User: The target is YddM, a putative helix-turn-helix transcriptional regulator from Gammaproteobacteria.

Target sequence: MTMHNPPHPGEFIRVVYLEPFNISARVVAKNLDVSASTFNRVISGKSGISPEMALRLSKALGRSPESWLTMQDHYNLWQAKQNTNLDNVHHMEFVST

Starting minibinder: SKYEVILRGYDEEFFILIVKITNKETGKSEEVKFFSPKMYEYIRKYDKVNRDLKAGKITKEEAKKLKEEIVQEMFEDLKDIIIEELKEELN

Backbone model:
Amino acid sequence: MTMHNPPHPGEFIRVVYLEPFNISARVVAKNLDVSASTFNRVISGKSGISPEMALRLSKALGRSPESWLTMQDHYNLWQAKQNTNLDNVHHMEFVST
Amino acid sequence: SKYEVILRGYDEEFFILIVKITNKETGKSEEVKFFSPKMYEYIRKYDKVNRDLKAGKITKEEAKKLKEEIVQEMFEDLKDIIIEELKEELN
Repeated sequence: MTMHNPPHPGEFIRVVYLEPFNISARVVAKNLDVSASTFNRVISGKSGISPEMALRLSKALGRSPESWLTMQDHYNLWQAKQNTNLDNVHHMEFVST
Repeated sequence: SKYEVILRGYDEEFFILIVKITNKETGKSEEVKFFSPKMYEYIRKYDKVNRDLKAGKITKEEAKKLKEEIVQEMFEDLKDIIIEELKEELN
């Protein structure tokens, strides 16, 4: 089953958690116990979501830590599919003898 | 249309529609986990249902019904977009 056009995690955070409630990135960073610079890199996409950040996001914003990590992985895989040539990558058969 | 799209499910954890798209001329079909930025307004409505449930403003049964209505509305609103974005995969 293929994933189509998954959301960027930073965009998801802004659109779902910040904009509807008029919450600044600075306020969220404070509640995550990280610097505003660290959080801004995550929401802009300059940094991925680490396991530690996933735990912080889960506690502060909700959802599971796994859902935050997987959202990042879905987005990264989609981007890689657009930009990776697989023509010379071949399936291997693994047969017991 | 040459294409048919059926709602197969909804992944609440990732706010992803699960759809089956079929090219009616060739019979080729594929199940796809679909997202579009147009889904954000529905995601916000869905999250509000969960907040209202947690706050005790609605029952679990009411929340389930509201969530089902939001997902159905989202699918109907996006049906043409789903076809347009996925059709090249099925030609």

Where is the site?

Expert: It spans the target's N-terminal loop, Met1 to Pro7, a helical surface from Glu11 to Phe21, and a patch from Arg63 to His74. All structures and binding effects here are computed with a model, not measured. Each step edits the best design so far, and only predicted improvements carry forward.

User: Binder Glu85, in helix 2, hydrogen-bonds to target His4. Does Glu85 to Arg tighten or loosen the modelled complex?

Expert: It loosens it. Arginine only grazes His4, and the lost hydrogen bond probably explains the predicted drop.

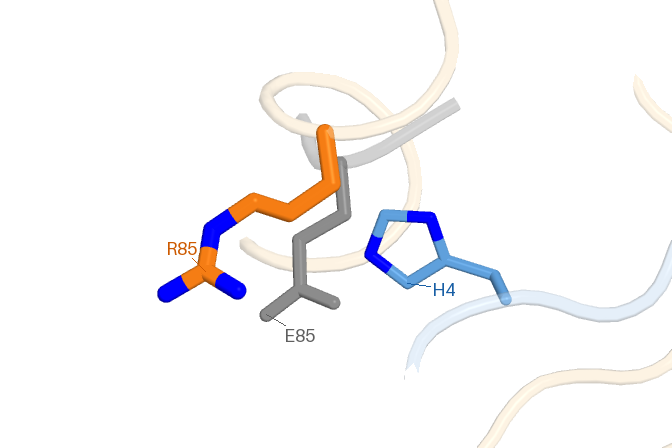
Glu85 to Arg beside target His4, with the old side chain gray, the new one orange and target residues blue. Throughout, dashed lines are the polar contacts of just the one model drawn; only those that persist from model to model count as bonds in the text.

User: Binder Lys33, in strand 3, lies against target Met1 and Met3 and pairs backbones with Thr2 and His4. Would Lys33 to Glu help or hurt?

Expert: Neither, really, in the prediction. Those contacts persist, though binder Glu30 loses its hydrogen bond to target Thr2. Backbone pairing presumably tolerates either charge.

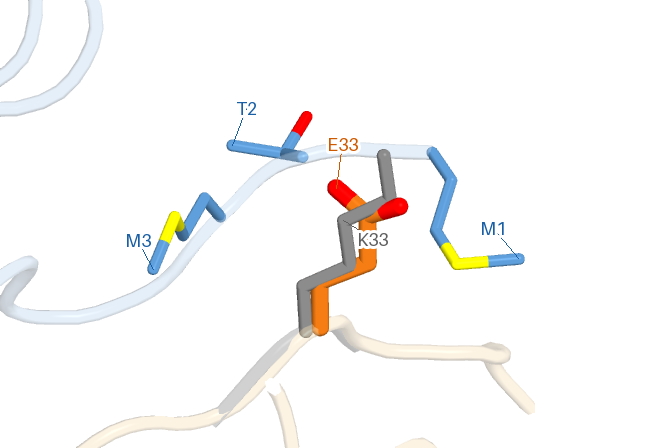
Lys33 to Glu beside target Met1, Thr2 and Met3.

User: Binder Ser36, in a loop, brushes target Asn5. Should Ser36 to Leu be avoided?

Expert: Yes, predicted binding drops. Leucine adds no real contact, and binder Glu85 loses its hydrogen bond to target His4, so the cost may be indirect.

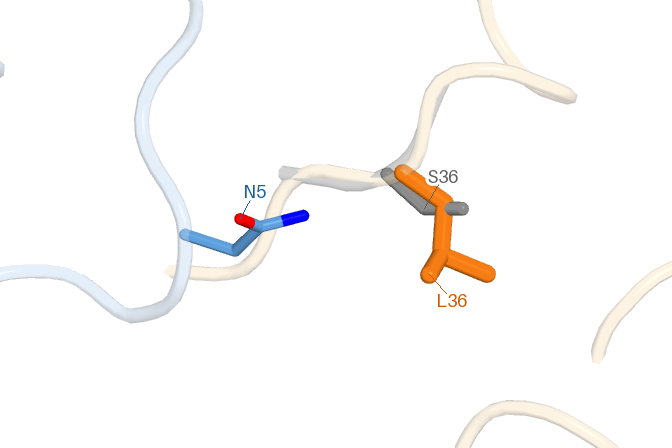
Ser36 to Leu beside target Asn5.

User: Binder Phe14, in a loop, rests on target Ser67, Thr70 and His74. Give me a call on Phe14 to Leu: keep, cut, or indifferent?

Expert: Keep; predicted binding improves. Leucine trades His74 for target Met71, and binder Glu13 gains a hydrogen bond to target Ser64's backbone. The smaller side chain may settle better, although binder Glu30's bond to target Thr2 and binder Phe35's packing against target Asn5 are lost.

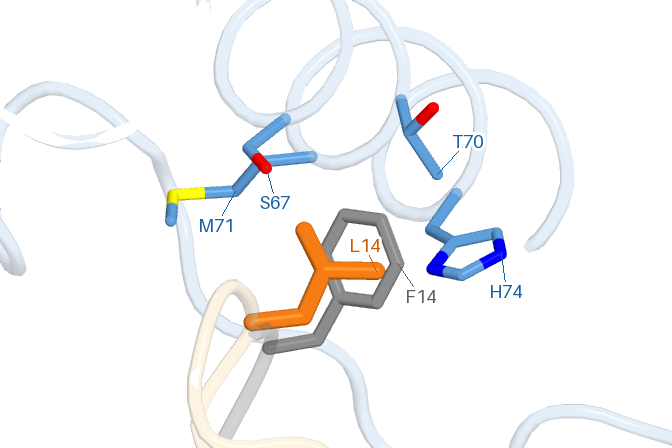
Phe14 to Leu beside target Ser67, Thr70, Met71 and His74.

User: Binder Glu85 now both hydrogen-bonds to and leans against target His4. Does Glu85 to Tyr tighten or loosen the complex?

Expert: The modelled complex loosens. Tyrosine touches target His4, Asn5 and Trp78, but the hydrogen bond goes, as does binder Phe34's contact with His4. Broader contact apparently cannot replace that bond.

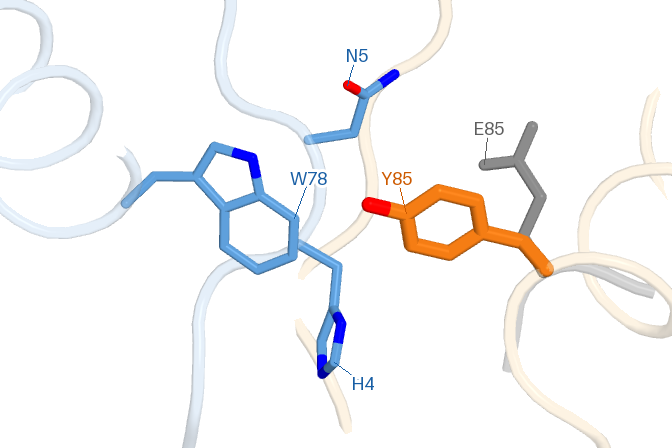
Glu85 to Tyr beside target His4, Asn5 and Trp78.

User: Binder Lys33 still lies along target Met1 to His4. Would Lys33 to His help or hurt?

Expert: Hurt, the model predicts. Histidine keeps those contacts, but binder Ile18 leaves target Met1, while binder Glu30 and Phe35 regain their lost contacts. A ring may fit less well than flexible lysine or glutamate, though the contacts don't settle it.

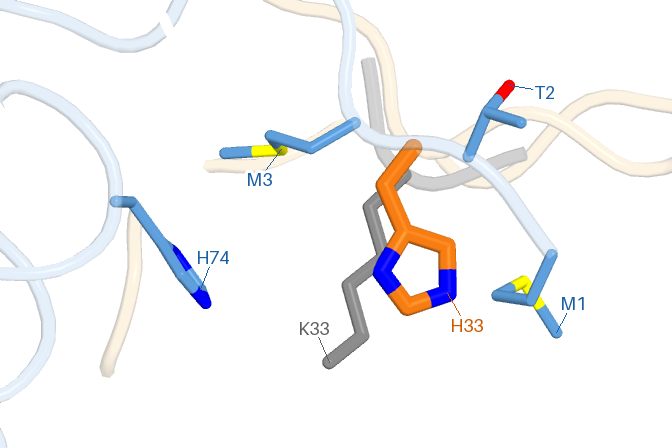
Lys33 to His beside target Met1, Thr2, Met3 and His74.

User: Binder Leu14 touches target Ser67, Thr70 and Met71. Should Leu14 to His be avoided?

Expert: Not necessarily; it's predicted to be neutral. Histidine keeps only Thr70, but binder Glu13 rearranges against target Ser64 and Ser67, perhaps compensating. Leucine stays.

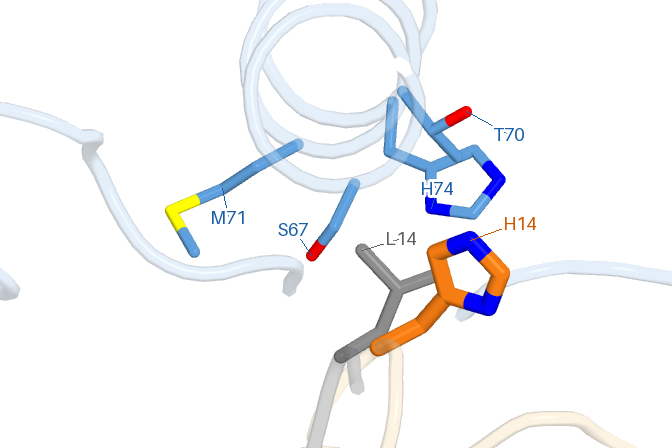
Leu14 to His beside target Ser67, Thr70, Met71 and His74.

User: Binder Glu89, in helix 2, grazes target His4. Glu89 to Lys: keep, cut, or indifferent?

Expert: Keep; computed binding improves, so Lys89 joins Leu14. Lysine merely brushes target Thr2, so contacts don't explain the gain. Longer-range electrostatics might contribute.

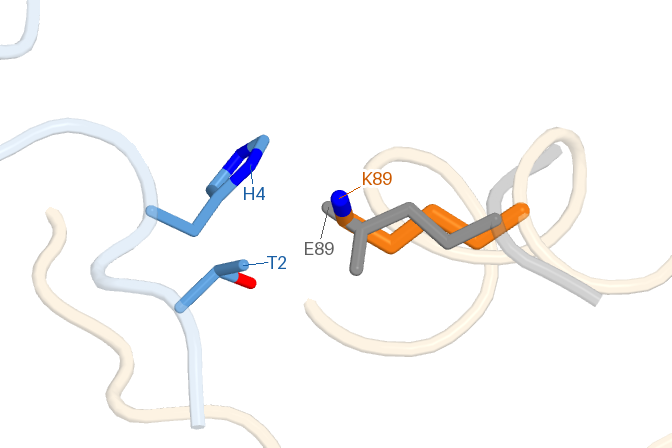
Glu89 to Lys beside target Thr2 and His4.

User: Binder Ser36 still skims target Asn5. Does Ser36 to Asn tighten or loosen the complex?

Expert: Neither; modelled binding is about unchanged. Asparagine makes the same glancing contact. This loop may accept small polar residues more readily than leucine.

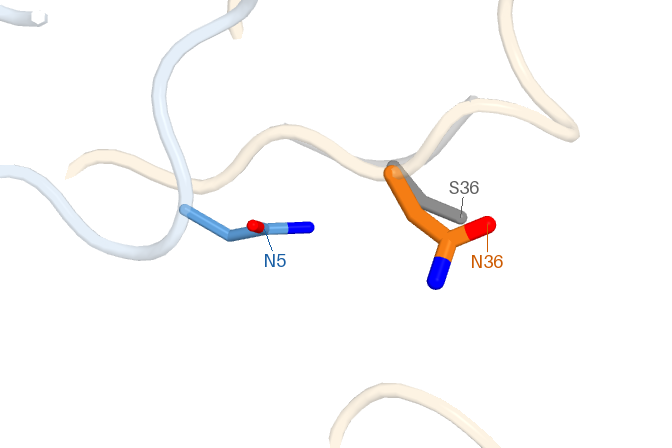
Ser36 to Asn beside target Asn5.

User: Binder Phe15, in strand 2, touches target Arg63 in the starting design but has no stable contact in the best design so far. Would Phe15 to Ser help or hurt?

Expert: Help, by prediction, and it carries forward. Serine hydrogen-bonds to target Arg63 and sits against target Phe12. Binder Glu12 gains a backbone hydrogen bond to Arg63, binder Glu13 bonds to target Ser64, and binder Arg44 settles against target Val15. A small hydroxyl side chain probably lets this region fit closer.

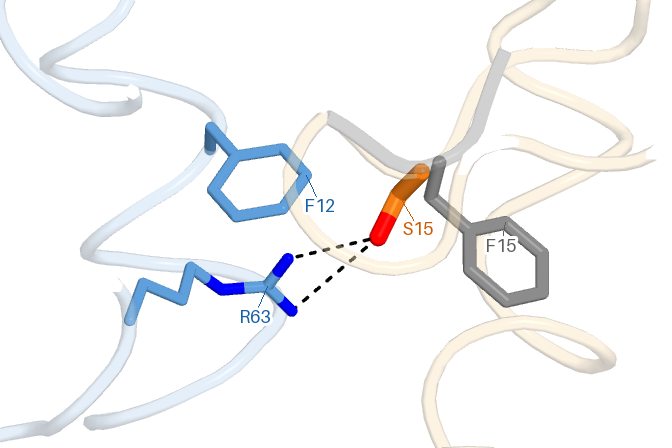
Phe15 to Ser beside target Phe12 and Arg63.

User: Binder Arg51, in helix 1, rests against target Phe21. Should Arg51 to Met be avoided?

Expert: Not necessarily; predicted binding holds steady. Methionine meets the same ring, suggesting that nonpolar contact matters more than charge here.

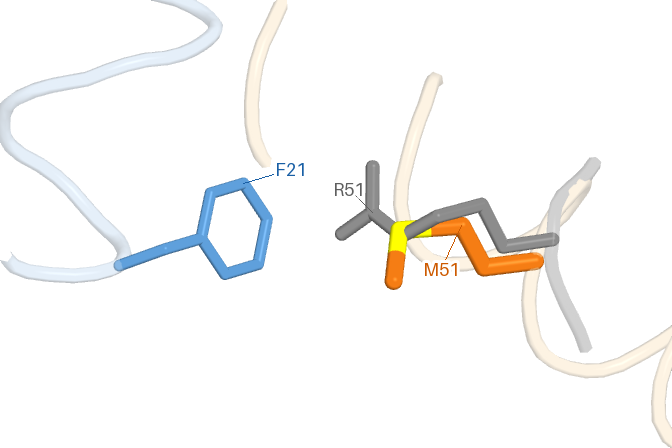
Arg51 to Met beside target Phe21.

User: Binder Leu86, in helix 2, touches target His4. Leu86 to Arg: keep, cut, or indifferent?

Expert: Indifferent; computed binding is flat. Arginine keeps the contact and adds a hydrogen bond to His4, while binder Val32 meets target Thr2. Partly burying a charge may offset those gains.

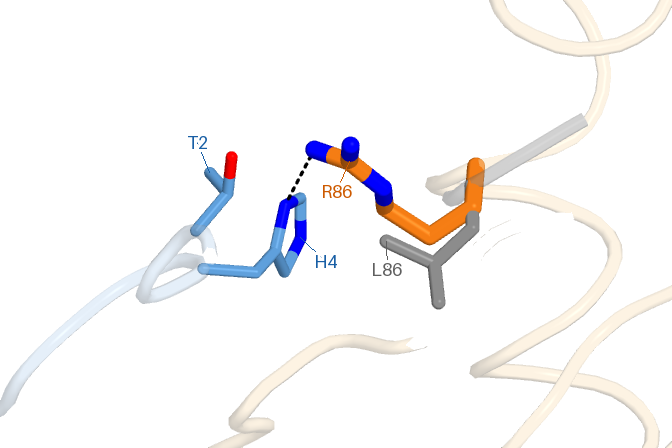
Leu86 to Arg beside target Thr2 and His4.

User: Binder Asp47, in helix 1, forms a salt bridge with target Arg63. Does Asp47 to Glu tighten or loosen the complex?

Expert: Neither, in the model. The bridge survives, so either length of acid seems to serve.

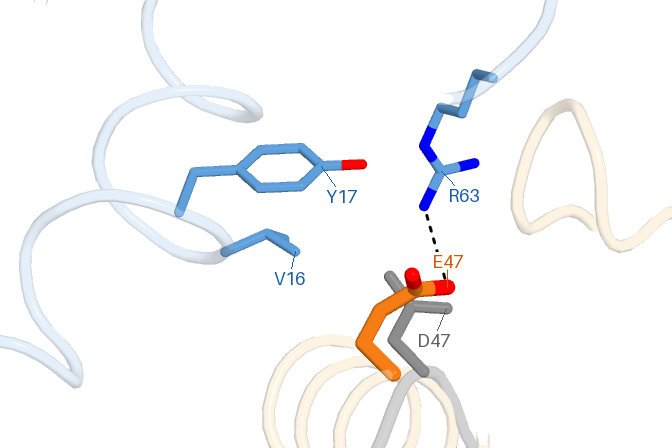
Asp47 to Glu beside target Val16, Tyr17 and Arg63.

User: Binder Ser15 touches target Phe12 and hydrogen-bonds to Arg63. Would Ser15 to Trp help or hurt?

Expert: It is predicted to hurt. Tryptophan keeps Phe12 but loses the Arg63 bond. Binder Ile43 leaves target Phe12, and hydrogen bonds from binder Glu13 to target Ser64 and binder Phe35 to target Asn5 disappear. Bulk here probably pushes the surfaces apart.

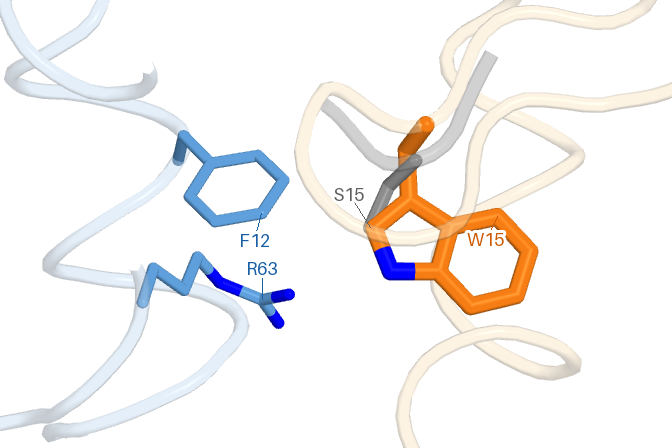
Ser15 to Trp beside target Phe12 and Arg63.

User: Binder Glu30, in strand 3, now only brushes target Thr2. Should Glu30 to His be avoided?

Expert: Not necessarily; the prediction is neutral. Histidine makes no lasting contact, and there is probably little to lose.

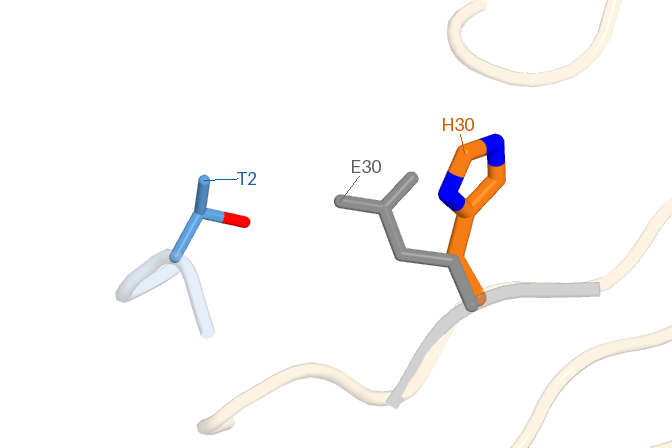
Glu30 to His beside target Thr2.

User: Binder Phe35, in a loop, covers target Pro6 and Pro7, and its backbone hydrogen-bonds to His4 and Asn5. Phe35 to Trp: keep, cut, or indifferent?

Expert: Indifferent; expected binding is flat. Tryptophan retains all this and also leans on Asn5. Aromatic rings suit proline surfaces, and phenylalanine apparently suffices.

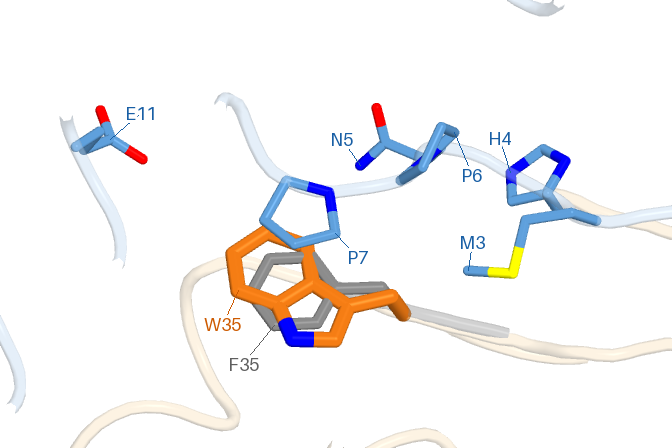
Phe35 to Trp beside target Met3 to Pro7 and Glu11.

User: Binder Glu13, in a loop, hydrogen-bonds to target Ser64 and Ser67, with a backbone bond to Arg63. Does Glu13 to Arg tighten or loosen the complex?

Expert: Neither; modelled binding is about the same. Only the Arg63 bond remains, so the serine bonds may contribute little, perhaps because water competes for them.

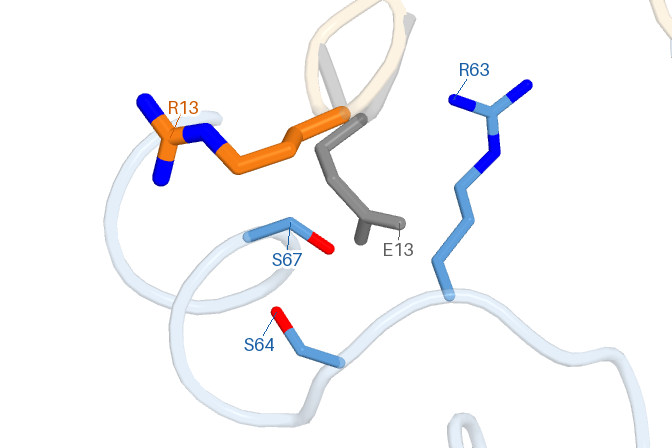
Glu13 to Arg beside target Arg63, Ser64 and Ser67.

User: Binder Tyr10, in strand 1, has no consistent contact with the target. Would Tyr10 to Phe help or hurt?

Expert: Neither, really, by prediction. Phenylalanine also stays clear of the target, so the hydroxyl seems dispensable.

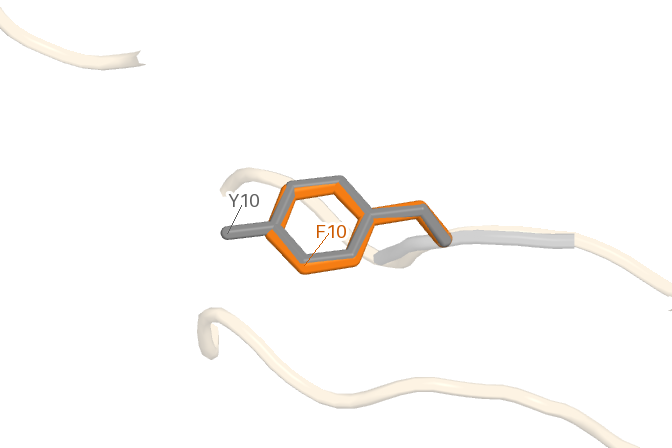
Tyr10 to Phe, with no target residue close enough to draw.

User: Which design ranks best overall?

Expert: The one combining Phe14 to Leu, Glu89 to Lys and Phe15 to Ser. It ranks far above the start in predicted binding, and its interface is modelled with confidence.

Its sequence: SKYEVILRGYDEELSILIVKITNKETGKSEEVKFFSPKMYEYIRKYDKVNRDLKAGKITKEEAKKLKEEIVQEMFEDLKDIIIEELKEKLN

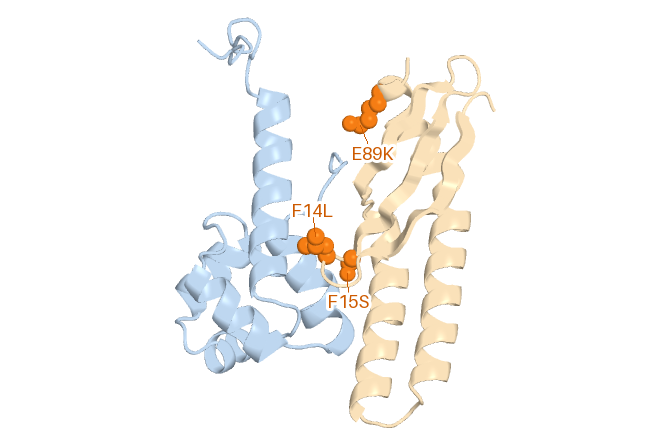
The whole final complex, target pale blue and binder pale orange, with side chains that differ from the start as orange spheres.

User: What does this target want from a binder?

Expert: Along the target's N-terminal loop, the predictions favor backbone pairing through binder positions 33 and 35, with a flexible side chain at 33 and an aromatic at 35. Binder Ile16 and Ile18 meet the loop's methionines, and binder Glu85 hydrogen-bonds to target His4.

On the helical surface, binder Tyr40, Ile43 and Arg44 cover target Phe12, Val15 and Val16, with polar links to Glu11 and Glu19, though no edit tests these three. Binder position 51 can meet target Phe21 with arginine or methionine.

For the patch starting at target Arg63, the predictions favor small, polar serine at binder position 15, an acid at 47, and leucine or histidine over phenylalanine at 14. At the interface's edge, they prefer lysine to glutamate at 89. They disfavor bulky aromatics at 15, histidine at 33, leucine at 36, and arginine or tyrosine at 85.